Scientist: A helical tyrosine sits at this site on 6-carboxy-5,6,7,8-tetrahydropterin synthase from Bacteroidota, a surface made of helices and an exposed strand. Our binder is a 65-residue minibinder.

The target sequence: MSELHITREFRFEGAHALTHYDGKCRHIHGHSYRLMVTVKGEPSLVPGDPKSGMIMDFNDLKKIVTRYIIEPLDHSLMLRQDAPLSRELAQHYDNVIIFDFQPTCEQLVLHIAQILEPVITPPNRLHRVRLYETPTSFAEWVK

The starting binder: MKNLRTTIIRHFKEDGIVPLRFLLRRLSEDGKSWEPIKFEEVEFPKDTSDEEGEEVAEEIIKEAQ

Predicted structure:
């Protein structure tokens, strides 16, 4: 039996530094991230339902991802808690996010999935989160 | 219990409010992954201590047990 999915694309700008990395990514630098969020479920067949034929309204998916992911991350500086001067930077710059993990593309995609999974509730289910760090490079979580 | 943990994310904003975001996770039955079970946001003044955030994280764990 085929699975039915819907996907919505989002974009955000973010900066980070990878503490103790042995290459250029140890310096503060930015990416134009592209985020794809996939939900699976069954289309509504309820007569008179204004969302009949939909797994989930694309606008509802937009509101969820925008509130929980895009708004916090867009134009942010993302650092691990042990990054040099992380708390001092937060005193002088707005929109600094401090994690207990290294904010690599892989860890960010996992983090995004972990936030979204409990807020996308049955009968719908988060299926895939894909995060492009560059136009050609991405990490992906699938469940 | 050792099968629950909470990650705290501190997000510093221009308006002097610090949303603390709490991600509660449970260790899977096979012991191989941490599954998310709850996400909460709480707003605090910018000078809220790490200790105050940890107290909230502990209460979240207690409520899930």
């Amino acid at each position: 039996m085929s699975e039915l999915h819907i996907t919505r694309e989002f974009r955000f700008e973010g900066a980070h530094a990878l503490t103790h990395y042995d290459g250029k990514c140890r310096h503060i630098h930015g990416h134009s991230y592209r985020l794809m969020v996939t939900v699976k479920g069954e289309p509504s067949l309820v007569p008179g339902d204004p969302k009949s034929g939909m797994i989930m309204d694309f606008n509802d998916l937009k509101k969820i991802v925008t509130r929980y992911i895009i708004e916090p991350l867009d134009h942010s500086l993302m650092l691990r808690q042990d990054a040099p001067l992380s708390r001092e930077l937060a005193q002088h710059y707005d929109n600094v996010i401090i994690f207990d993990f290294q904010p690599t593309c892989e860890q960010l995609v996992l983090h995004i999935a972990q936030i979204l999974e409990p807020v996308i509730t049955p009968p719908n289910r988060l299926h895939r989160v894909r995060l492009y760090e560059t136009p050609t490079s991405f990490a992906e979580w699938v469940k | 219990m050792k099968n629950l943990r909470t990650t705290i994310i501190r997000h510093f904003k221009e308006d002097g409010i610090v949303p603390l975001r709490f991600l509660l996770r449970r260790l899977s039955e096979d012991g191989k992954s941490w599954e998310p079970i709850k996400f909460e946001e709480v707003e605090f003044p910018k000078d809220t201590s790490d200790e105050e955030g940890e107290e909230v994280a502990e209460e979240i764990i207690k409520e899930a047990q």

How do they meet?

Colleague: The binder's first strand pairs with the target's strand at N95, V96 and I98. Its second and third strands face the target helices carrying that tyrosine, Y68, along with Q114 and I115. All structures and binding effects here come from computation rather than measurement.

Scientist: What does the first trial, I9T+E14K in the first strand, do?

Colleague: It ranks higher and becomes the baseline, the design that further mutations build on. T9 keeps I9's contact with target F99 but loses H111. K14 still hydrogen-bonds through its backbone to target D94, and replaces a negative charge beside that aspartate. Relieving the repulsion plausibly helps, though neither mutation is isolated.

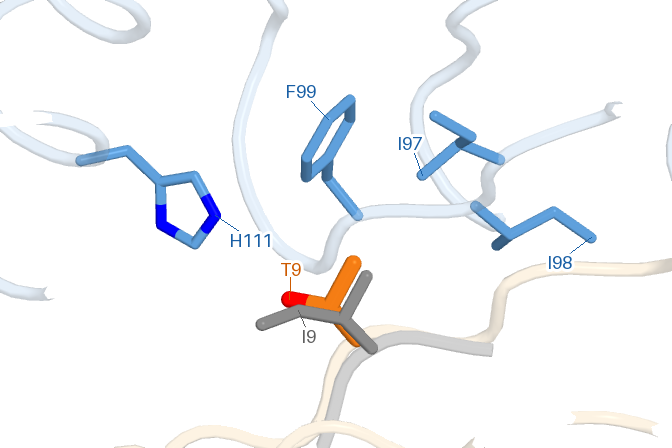
I9T, with the old side chain gray, the new one orange, and target I97, I98, F99 and H111 blue. Throughout, dashed lines are the polar contacts of just the one model drawn; the text follows the consensus of the predictions, so the two can differ.

Scientist: And T7S, earlier in that strand?

Colleague: It is expected to enhance affinity, and joins the baseline. Serine drops a methyl group, but both residues only graze target D100. Binder R25 regains a hydrogen bond to target Q114 lost in the previous trial; nothing local explains the gain.

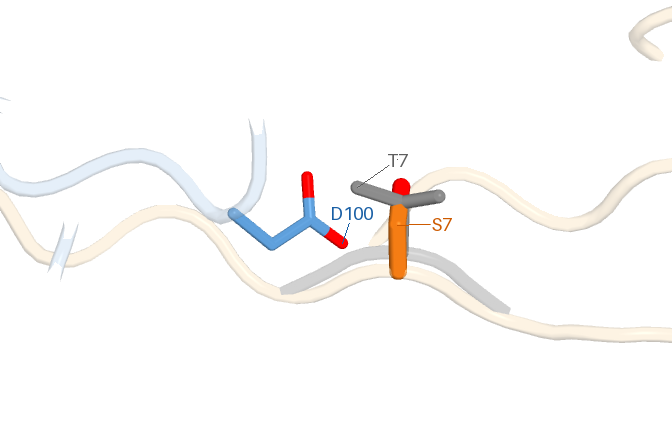
T7S beside target D100.

Scientist: What about R21E+E35A, in the second and third strands?

Colleague: It ranks about level, so the baseline stays. R21 lies against target Y68 and P72 and hydrogen-bonds to the Y68 backbone, whereas E21 hardly reaches the surface. A35 gives up a salt bridge to target K143 but also removes a like charge near E117, so losses and gains may cancel.

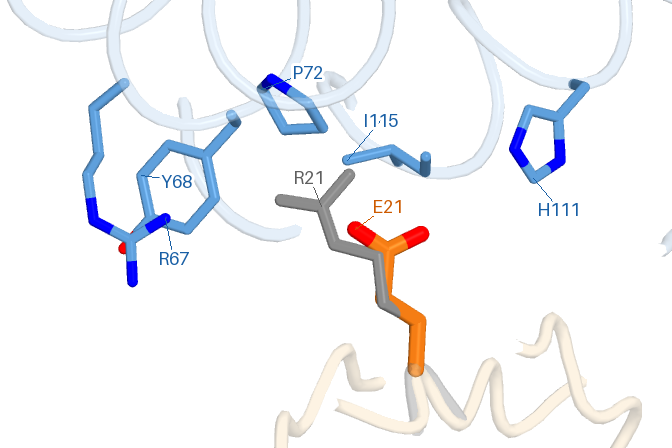
R21E with target Y68, P72, H111 and I115.

Scientist: How does R21F fare?

Colleague: The prediction is essentially unchanged, and it is not kept. The ring cannot make arginine's hydrogen bond, but rests on target P72 and I115. That nonpolar contact may compensate.

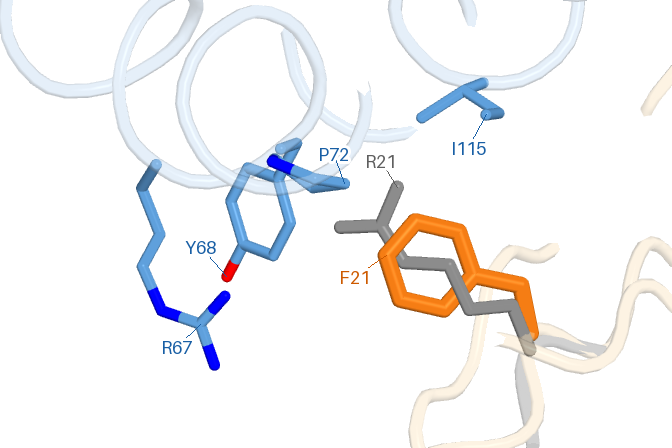
R21F with target Y68, P72 and I115.

Scientist: And H11V, in the first strand?

Colleague: It is computed to be neutral, so H11 stays. Both side chains lean on target I97, suggesting that a small hydrophobic group does this job as well as the imidazole.

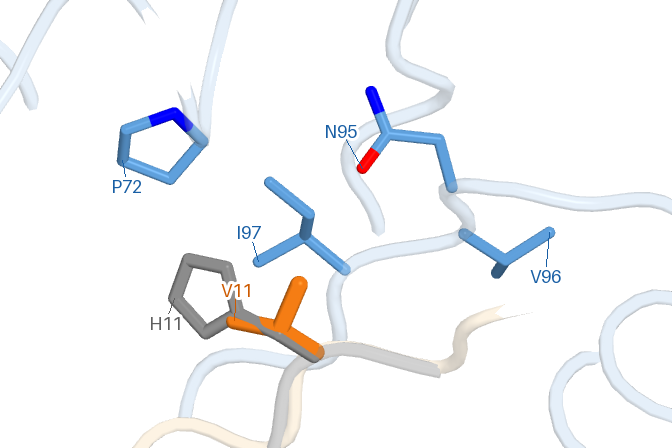
H11V near target P72 and I97.

Scientist: What happens with T9I+K46S, a reversion plus a loop mutation?

Colleague: The pair comes out behind in the prediction. I9 recovers target H111, S46 loses lysine's light touch on target A90 and Q91, and binder K14 stops packing against target D94. A recovered contact evidently guarantees nothing, and either mutation could be responsible.

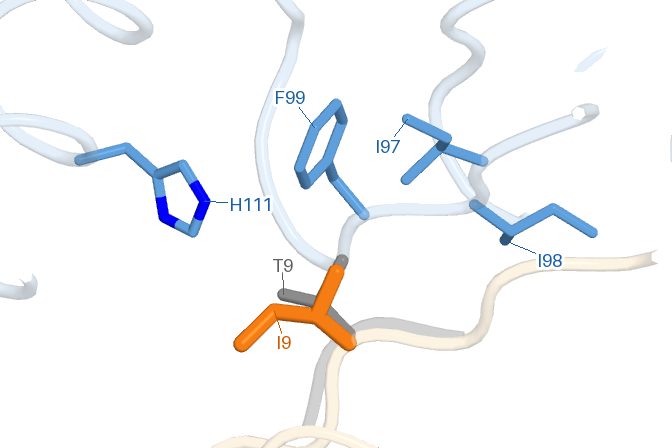
T9I beside target F99 and H111.

Scientist: What about F39P, in the third strand?

Colleague: It is expected to reduce affinity sharply. F39 spans a hydrophobic patch of target Y68, I115 and V119, while proline reaches only I115. Binder R21 also slips off target Y68 and P72. Besides covering less surface, proline lacks a backbone NH and may distort the strand.

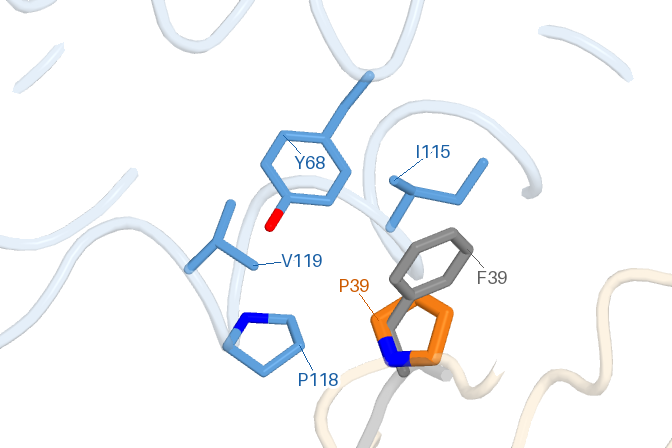
F39P with target Y68, I115, P118 and V119.

Scientist: And L23F, in the second strand?

Colleague: That ranks lower. Leucine sits against target Q114; the ring instead meets H111 and I115, and binder E35 loses its salt bridge to target K143. The extra bulk may shift how the sheet sits on the helix.

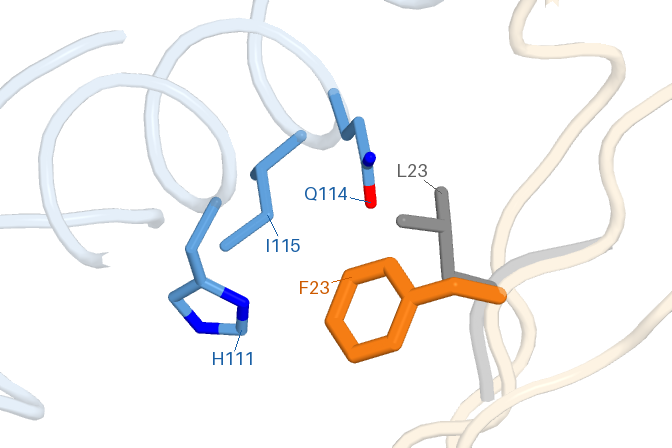
L23F with target H111, Q114 and I115.

Scientist: How about R25H, further along that strand?

Colleague: It makes no appreciable difference to the ranking, and R25 stays. The shorter histidine still touches target Q114 but loses the hydrogen bond to it, while binder L23 picks up target I115. That bond appears dispensable.

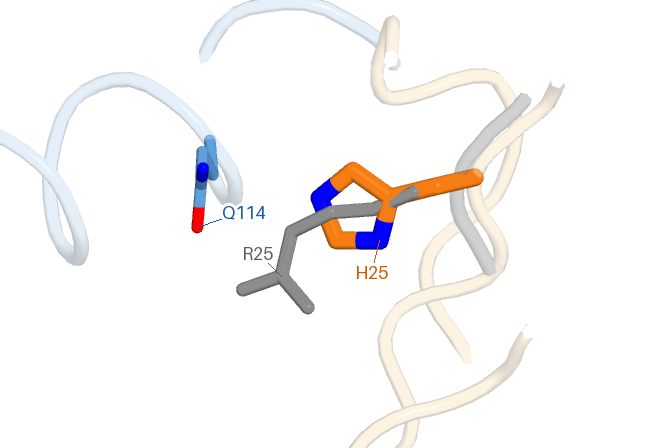
R25H beside target Q114.

Scientist: What does F12Y+R21Q do, across the first two strands?

Colleague: It is computed to be unfavorable. Y12 retains the backbone pairing with target N95 and V96 and the packing against A90, V96 and I98, but hydrogen-bonds to R87 where F12 rested against it. Q21 loses arginine's hold on target Y68 and P72. Since other replacements for R21 are tolerated, the added hydroxyl is a suspect, though it is not tested alone.

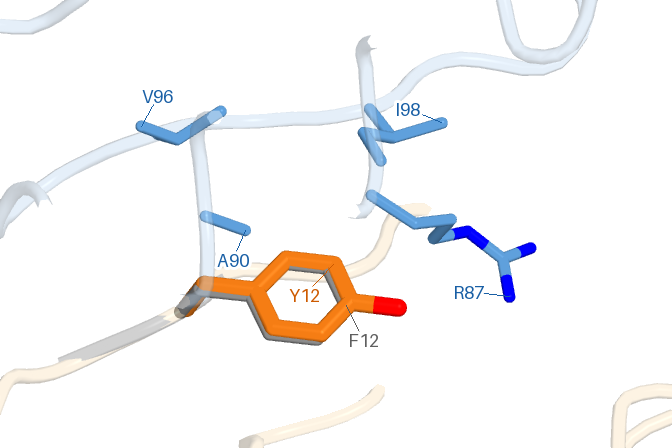
F12Y among target R87, A90, V96 and I98.

Scientist: And F39A?

Colleague: It ranks far lower, and the prediction finds no reliable placement for the binder, leaving no new contacts to interpret. A methyl group is presumably too small to cover target Y68, I115 and V119 as the ring does.

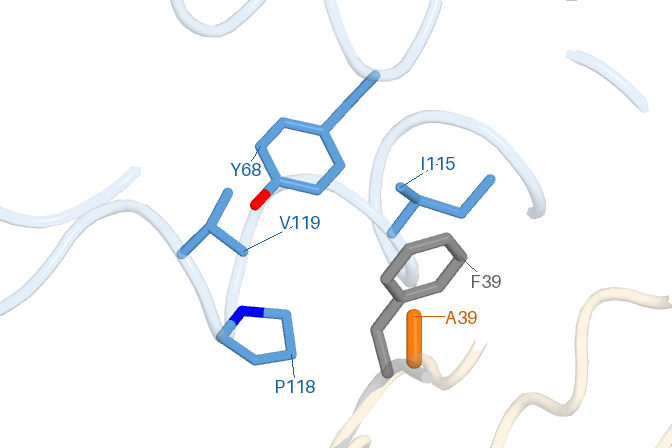
F39A with target Y68, I115 and V119.

Scientist: What about F12W?

Colleague: It is expected to hurt. Tryptophan preserves the strand pairing and the contacts with target A90, V96 and I98, but no longer lies against R87. Tyrosine loses that packing too, so this spot may fit a plain phenyl ring best.

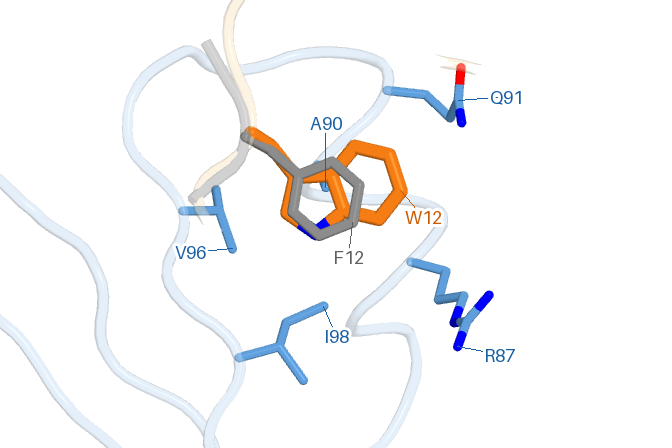
F12W among target R87, A90, V96 and I98.

Scientist: How does R10N+R21K, in the first two strands, turn out?

Colleague: It comes out far behind in the prediction, with no dependable bound arrangement. In the baseline, R10 pairs its backbone with target I98, despite a like charge nearby at R87. Asparagine is less suited to strands and might weaken that pairing, but the effect of K21 cannot be separated.

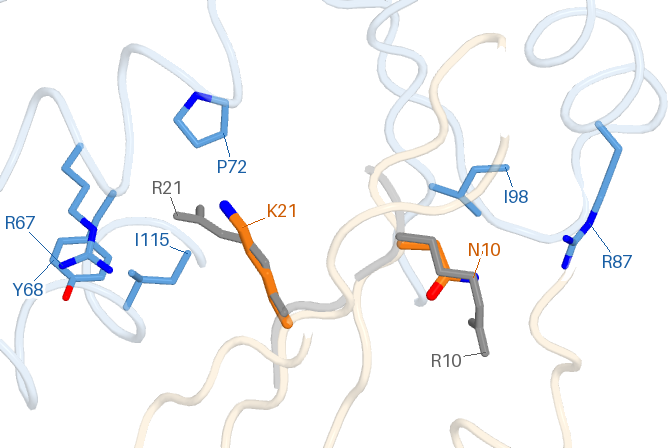
R10N+R21K with target Y68, P72, R87 and I98.

Scientist: And L23F+W34F, in the second and third strands?

Colleague: Together they are expected to reduce affinity. F23 again trades target Q114 for H111 and I115, while either ring at binder position 34 only brushes Q114. Binder S7 and I8 gain hydrogen bonds to target D100, and binder F39 loses target V119. The outcome resembles L23F alone, so the smaller ring at 34 offers no evident rescue.

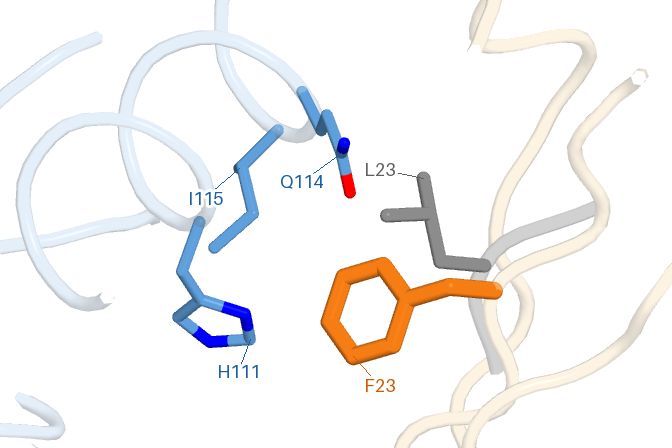
L23F beside target H111, Q114 and I115.

Scientist: What about P19E, in the second strand?

Colleague: It is computed to be strongly favorable and becomes the baseline. Neither residue makes lasting contact with the target. Binder K14 even loses its hydrogen bond to target D94, and binder R21 its packing against target Y68, so contacts do not explain this. Replacing proline restores a backbone NH, which may steady the binder's sheet.

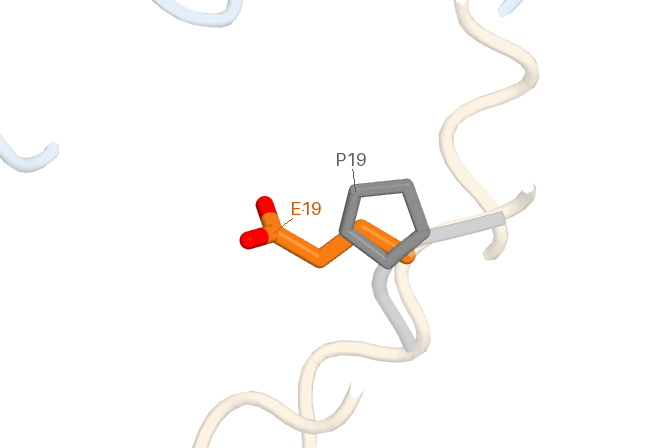
P19E, with no target residue close enough to draw.

Scientist: How does H11V do on this baseline?

Colleague: Again it ranks about the same and is not kept. Here H11 touches target P72 and I97, while valine retains only I97. Binder K46 gains contact with target Q91. Histidine's extra reach seems to matter little.

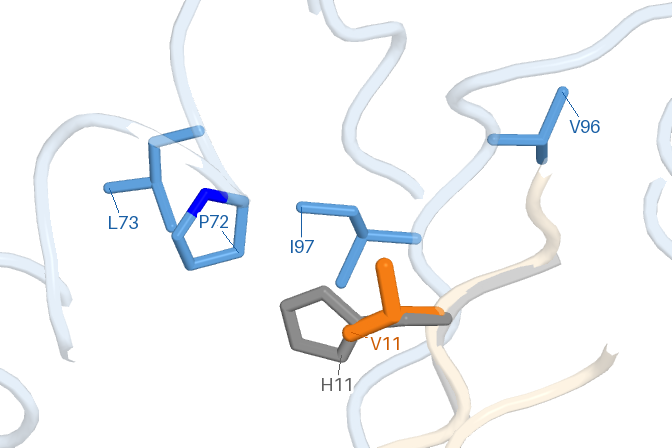
H11V with target P72, L73, V96 and I97.

Scientist: And H11V+F39L?

Colleague: It comes out even in the prediction, leaving the baseline in place. V11 again keeps target I97. L39 loses target V119 but still covers Y68 and I115, which suggests that a sizeable aliphatic side chain can stand in for the ring.

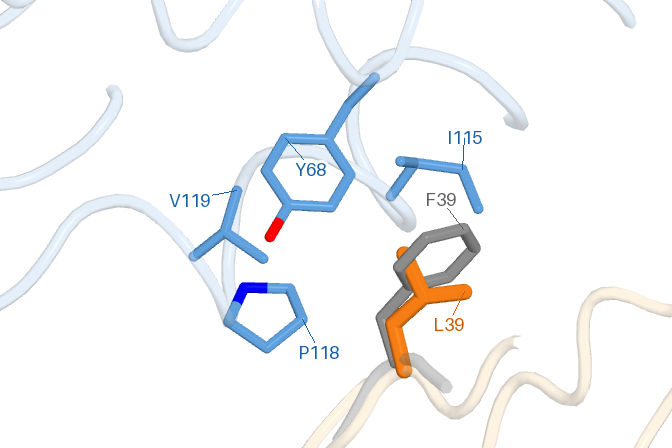
F39L with target Y68, I115, P118 and V119.

Scientist: Which design is best overall?

Colleague: The one carrying T7S+I9T+E14K+P19E. It ranks far higher than the start, with a confidently predicted interface.

Its sequence: MKNLRTSITRHFKKDGIVELRFLLRRLSEDGKSWEPIKFEEVEFPKDTSDEEGEEVAEEIIKEAQ

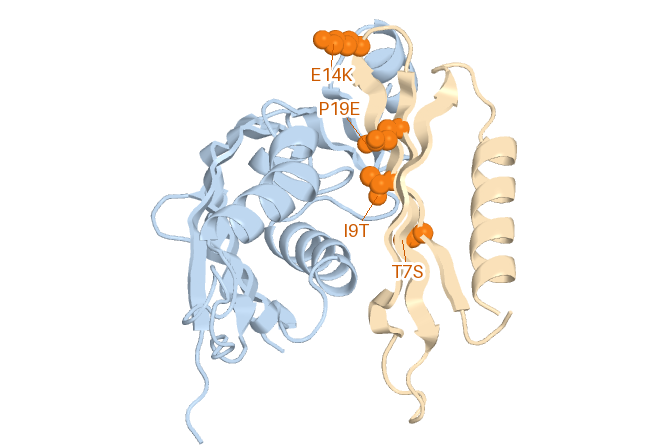
The final complex, with the target pale blue, the binder pale orange, and side chains that differ from the start as orange spheres.

Scientist: So what does this target want from a binder?

Colleague: The predictions favor a strand that pairs with the target's through binder positions 10 and 12, supported by two hydrophobic anchors. One is phenylalanine at 12, against target A90, V96 and I98. The other is phenylalanine or leucine at 39, bridging target Y68 and I115.

Elsewhere on the binder, they favor leucine over phenylalanine at 23, serine at 7, and T9 together with K14, which faces the target's acidic D94. Glutamate is strongly preferred to proline at 19, although it lies away from the interface. Binder positions 11, 21, 25 and 35 accept some substitutions. The predictions argue against proline or alanine at 39, tryptophan at 12, and the pairs T9I+K46S, F12Y+R21Q and especially R10N+R21K.